The target was a bacterial UVR domain-containing protein, possibly a single domain of it.

Target sequence: MIKTMADSLLLLQLEKEIALLLLDKLEDLEITPERAAQIARFILHSLPDGINDEQISAIIPKLDDTFTELSGIVHQHLVCYEQKNKEITLDNVRELMQQKNFQQASELMKKYLEKKI

Starting nanobody (VHH), numbered sequentially along the chain: QVQLVETGGGLVQAGGSLRLSCAASGNISSINYLGWYRQAPGKQRELVAAIYSDGTTDYADSVQGRFTISRDNAKNAVYLQMNSLTPEDTAVYFCNAVIINYGRPPGQFSYWGQGTQVTVSS

In silico complex, binder last:
């Protein structure tokens, strides 16, 4: 089957971040070239070209289950996701309040505080 | 839900051989990665050998040429043939399976077996 080019900016950015992480760890002698190659192959198989951002975002949180070296990148993705979700939620709350939909605004904020959206 | 069943560990003399088997049970659509890891007391768990769905394999340098990983895709099982064993191969060996669902909802699932002890006496 002909492999399609990746369209996802998220995937390209993630691959760049992982490559830089591995290079830093190799330079600092924290991993061997063998280990770096194992991690790289795992990532390429886990996040093949052509997957979309929803699929990528569902896979990223589990990447460090197999290779703990990835935990920093996984953490940064979760922090960015949480910050983006917070900003979206607050914008939605602000709009509901401007419409005087105070009950709906309160419920949306409660949902946000009770779970991680 | 996937359970991993490991067999084939035991006590063996240096220079001997063992064959480890790991079968994934339960209903799964595919297994993207199957691997054997080992952990000796006081050491970090390390990759021994892995095989991907496309047949690509990885081996630790310390086992290259002595160990052979293979996969039965129909049974979602992995095997590790271990030859020319030395006391440095003594460890608990764990099977790992990674399943990636690209459908709806997408997700990645990682499963580990309970481990099987391999002891190589000098």

All structures and outcomes below are a model's predictions, and none was verified by experiment.

The first mutant was Y52F, in the binder's CDR2. Y52 lay against the target's R41, F42 and H45, and made a hydrogen bond to the backbone of F42. Predicted binding was essentially unchanged, and the starting design remained the parent. Phenylalanine met the same target residues without the hydrogen bond, which suggested that the ring mattered more than its hydroxyl.

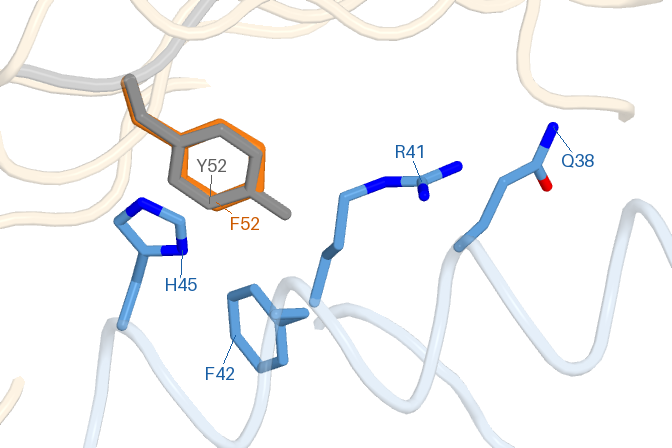
Y52F beside the target's R41, F42 and H45, with the old side chain in gray, the new one in orange and target residues in blue. The close-ups each come from a single predicted structure, whose polar contacts are dashed; the discussion ignores those that don't recur across predictions.

Y52S replaced the same tyrosine, which covered the target's R41, F42 and H45, with a small polar residue. This mutant was a far poorer predicted binder. The model could not place it reliably on the target, so there were no new contacts to interpret. Serine was probably too short to cover this stretch of helix.

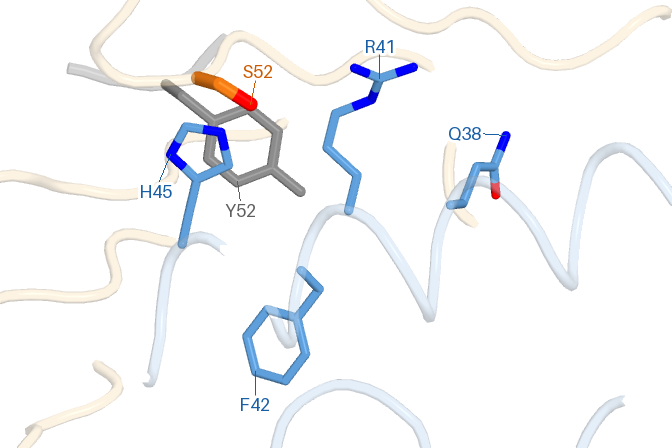
Y52S with the target's Q38, R41, F42 and H45.

In CDR3, Q108M changed a glutamine that touched the target's I59 and K62 and hydrogen-bonded to the K62 backbone. The change was computed to be favorable, and the mutant became the parent. Methionine gave up the hydrogen bond but kept both neighbors and also reached the target's F42 and L63. A flexible, nonpolar side chain probably suited this hydrophobic patch better than an amide did.

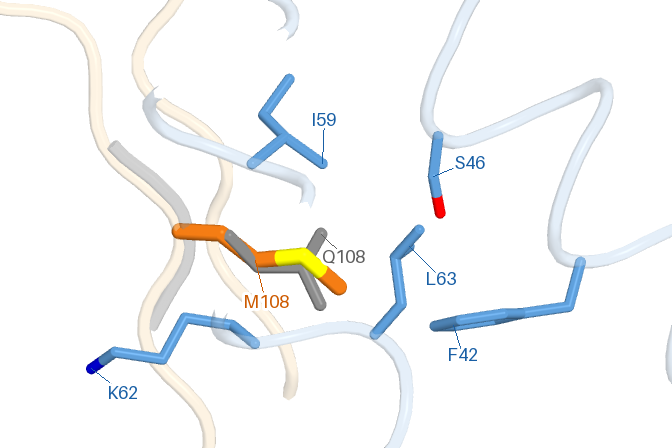
Q108M among the target's F42, I59, K62 and L63.

Y102I was also in CDR3. Y102 rested on the target's P48, I51 and I59 and hydrogen-bonded to the backbone of H45 and S46, while its own backbone bonded to the target's Q55. Predicted binding was weaker than the parent's. Isoleucine retained only the bond to Q55, and the binder's P106 lost contact with the target's E54. Hydrophobicity alone was apparently not enough, since the site seemed to need tyrosine's reach and perhaps its hydroxyl.

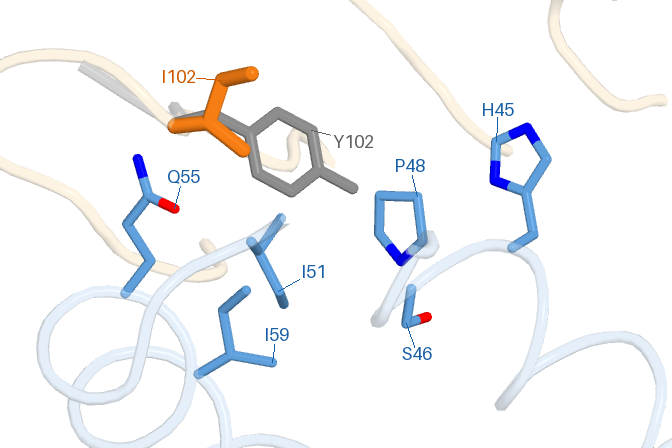
Y102I with the target's H45, S46, P48, I51, Q55 and I59.

Y52L put an aliphatic side chain in place of the CDR2 ring that lay on the target's R41, F42 and H45. The result was a large predicted loss. Leucine touched only H45, and the binder's contacts around that histidine shifted: N32 and S53 gained hydrogen bonds to it, while D54 and T56 lost their hold. The new bonds apparently could not make up for the loss of a flat ring against F42.

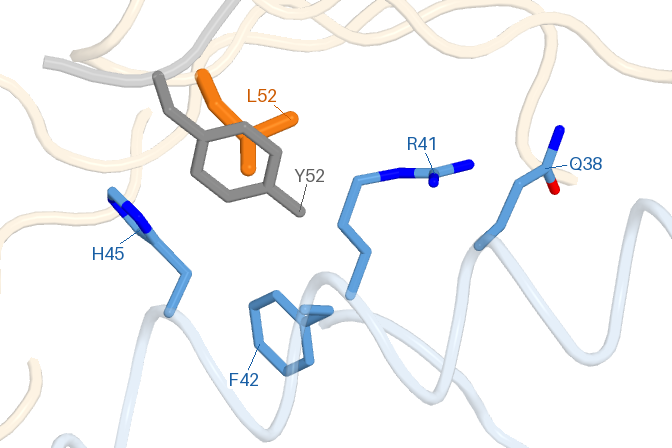
Y52L with the target's Q38, R41, F42 and H45.

Further along CDR2, D58Y replaced an aspartate that sat against the target's R41 and formed a salt bridge with it. The change was expected to hurt badly. No dependable binding arrangement emerged for the mutant. Removing the negative charge was a likely cause, and the added bulk may have made matters worse.

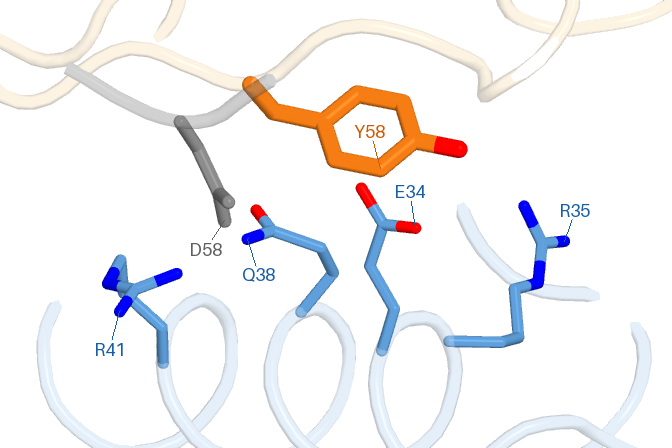
D58Y near the target's E34, R35, Q38 and R41.

S110R lengthened a CDR3 serine that only grazed the target's D65 and T66. It was computed to be unfavorable. Arginine contacted and hydrogen-bonded to T66 but formed no salt bridge with D65, and the binder's Y59 gained a backbone hydrogen bond to the target's Q38. Meanwhile, the binder's L47 left Q38, its Y52 lost the bond to the target's F42, and its P106 left the target's E54. The long side chain may have nudged the whole binder out of its earlier fit.

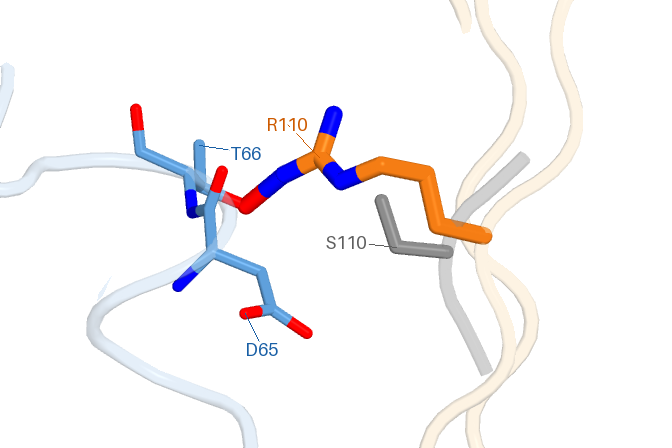
S110R beside the target's D65 and T66.

D58S swapped the aspartate paired with the target's R41 for a small, neutral residue. The mutant was a poorer predicted binder than the parent. Serine hardly reached the target's Q38 and R41, although the binder's framework residue L47 picked up a contact with the target's F67. A loss without any added bulk pointed to the salt bridge as the important feature.

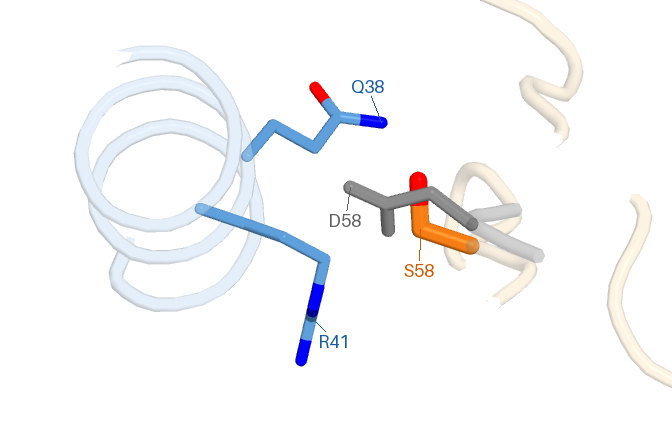
D58S beside the target's Q38 and R41.

Y52F was then made in the parent carrying Q108M, where Y52 still touched the target's R41, F42 and H45 and bonded to the F42 backbone. Predicted binding was stronger, and this mutant became the parent. Phenylalanine stayed on F42 and H45 but lost R41 and the hydrogen bond, and the binder's T56 moved off H45. These contacts did not explain the gain. Because the same change had been neutral in the starting design, its effect may have depended on the binder's M108, which also touched F42.

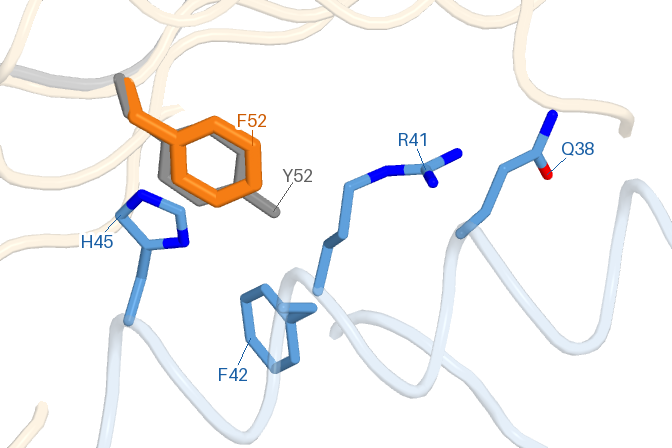
Y52F with the target's Q38, R41, F42 and H45.

D58Q exchanged the carboxylate that bridged to the target's R41 for a longer, neutral amide. This was a predicted loss. Glutamine touched the target's Q38 and R41 and hydrogen-bonded to R41, while the binder's Y33 lost contact with the target's T66. A neutral hydrogen bond seemed a poor substitute for the charge pair, in line with the tyrosine and serine mutants.

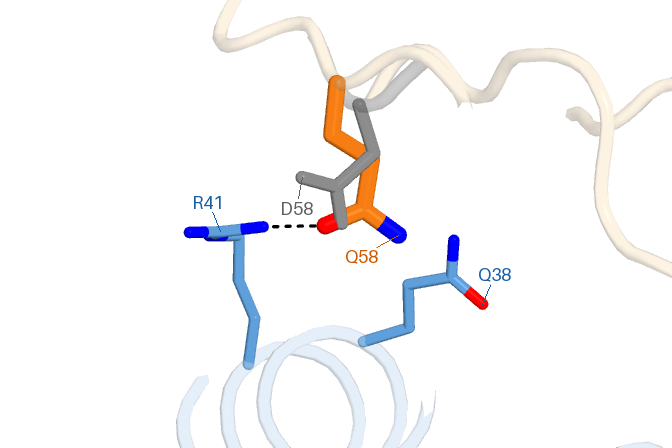
D58Q beside the target's Q38 and R41.

S110Y put an aromatic residue at the CDR3 serine, which in this parent touched the target's D65. The change was expected to hurt. Tyrosine lay against the target's D65 and T66 and hydrogen-bonded to T66 and the K62 backbone, but the binder's Y33 lost its own contact with T66. As with arginine, a large side chain here appeared to gain contacts at the expense of existing ones.

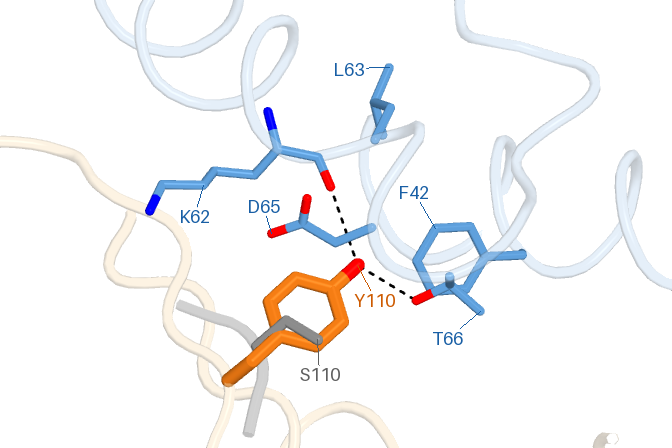
S110Y with the target's K62, D65 and T66.

Y102E introduced a negative charge where the CDR3 tyrosine met the target's P48, I51 and I59 and bonded to H45, S46 and Q55. Predicted binding was much weaker. Glutamate merely brushed Q55. The binder's M108 gained the target's S46, but its I100 lost the target's I59 and its S110 lost the target's D65. Like isoleucine, glutamate failed to fill the site, and its charge probably made it an even poorer match for these nonpolar residues.

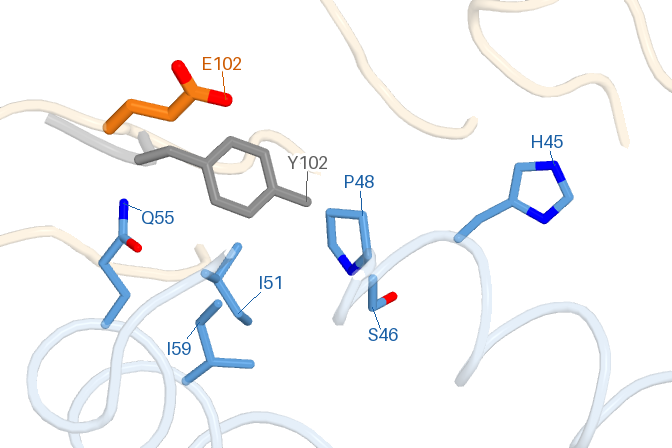
Y102E with the target's H45, S46, P48, I51, Q55 and I59.

F52H placed a smaller, more polar ring at the CDR2 position that rested on the target's F42 and H45. It gave a poorer predicted binder. Histidine touched the target's R41 and H45 but not F42. The loss was milder than those seen earlier with serine or leucine, so a flat ring may have retained some of the fit even without reaching F42.

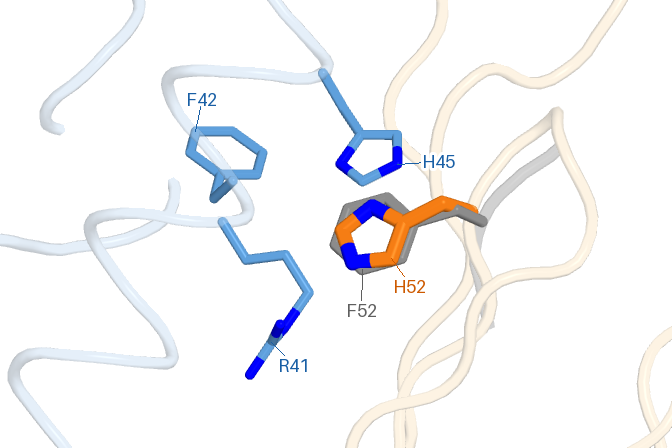
F52H beside the target's R41, F42 and H45.

G107P changed a CDR3 glycine that made only slight contact with the target's A58. It was computed to be strongly unfavorable. The new proline touched the target's A58 and I59, but the binder's neighboring P106 lost E54, Q55 and A58 on the target. Proline permits far fewer backbone shapes than glycine, and it probably bent the loop so that P106 lifted off the helix.

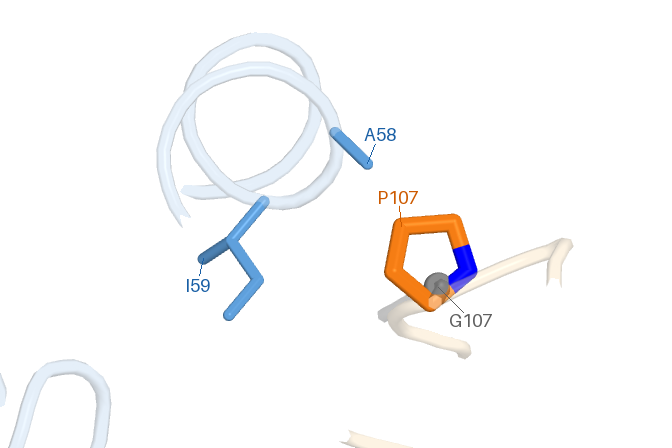
G107P beside the target's A58 and I59.

F52I substituted a branched aliphatic residue for the ring lying on the target's F42 and H45. The predicted loss was large. Isoleucine kept only H45, and the binder's Y33 came away from the target's T66. The result resembled the leucine mutant and again suggested that this position needed an aromatic ring able to reach F42.

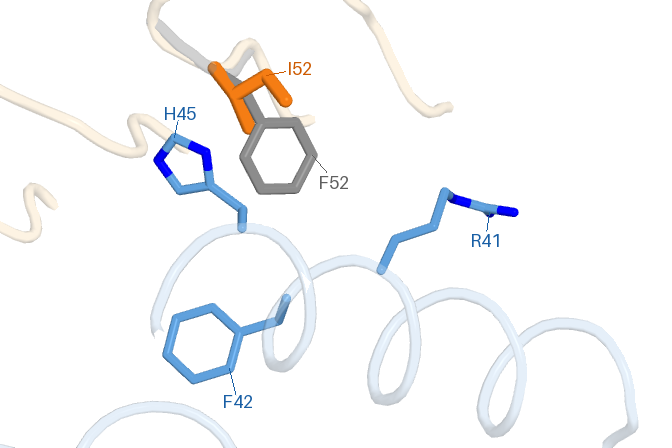
F52I beside the target's R41, F42 and H45.

N96Y enlarged an asparagine at the base of CDR3 that scarcely reached the target's T66. It was a predicted gain, and the mutant became the parent. Tyrosine lay against T66 and hydrogen-bonded to it. The binder's D58 and the backbone of its Y59 also gained contacts with the target's Q38, while its D61 lost a backbone bond to the target's E34 and its S110 left the target's D65. Position 96 apparently had room for a ring that could reach T66 without displacing the binder's Y33.

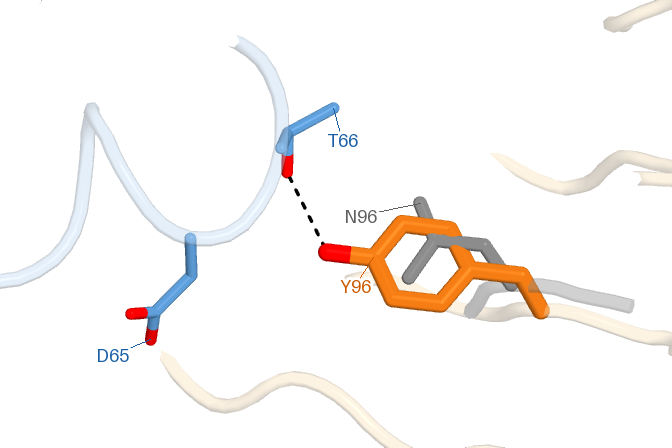
N96Y beside the target's D65 and T66.

The best design overall carried Y52F, N96Y and Q108M. It was a far better predicted binder than the starting nanobody, although the model was only moderately confident of its interface.

Final sequence: QVQLVETGGGLVQAGGSLRLSCAASGNISSINYLGWYRQAPGKQRELVAAIFSDGTTDYADSVQGRFTISRDNAKNAVYLQMNSLTPEDTAVYFCYAVIINYGRPPGMFSYWGQGTQVTVSS

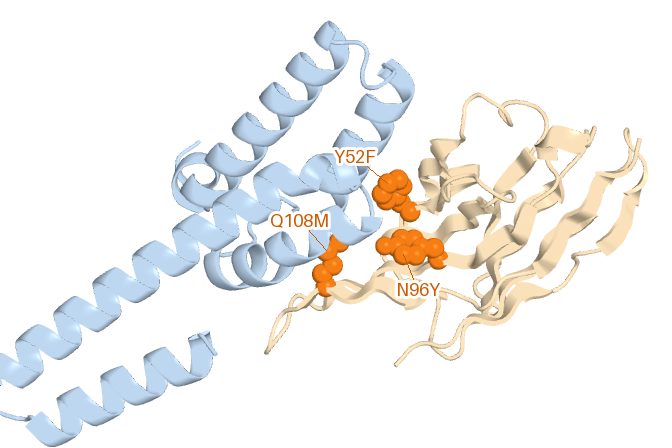
The final complex, with the target in pale blue, the binder in pale orange and the side chains that differ from the start as orange spheres.

For this target, the predictions favor nonpolar cover around its F42 and I59. That means a phenyl ring at binder position 52, lying on the target's F42 and H45, and a flexible hydrophobic residue such as methionine at 108, reaching the target's F42, I59, K62 and L63. They also favor aspartate at binder position 58 to pair with the target's R41, tyrosine at 102 to fill the site by the target's P48 and I51 and bond to the nearby backbone, and tyrosine at 96 to meet the target's T66. The binder's Y33, D54, I100 and P106 also contributed to the final interface, but they were never varied.

The predictions argue against small, aliphatic or histidine side chains at binder position 52, neutral replacements at 58, and isoleucine or glutamate at 102. They favor leaving glycine at 107 and serine at 110, where proline and bulky side chains, respectively, made new contacts but cost the binder others it already had.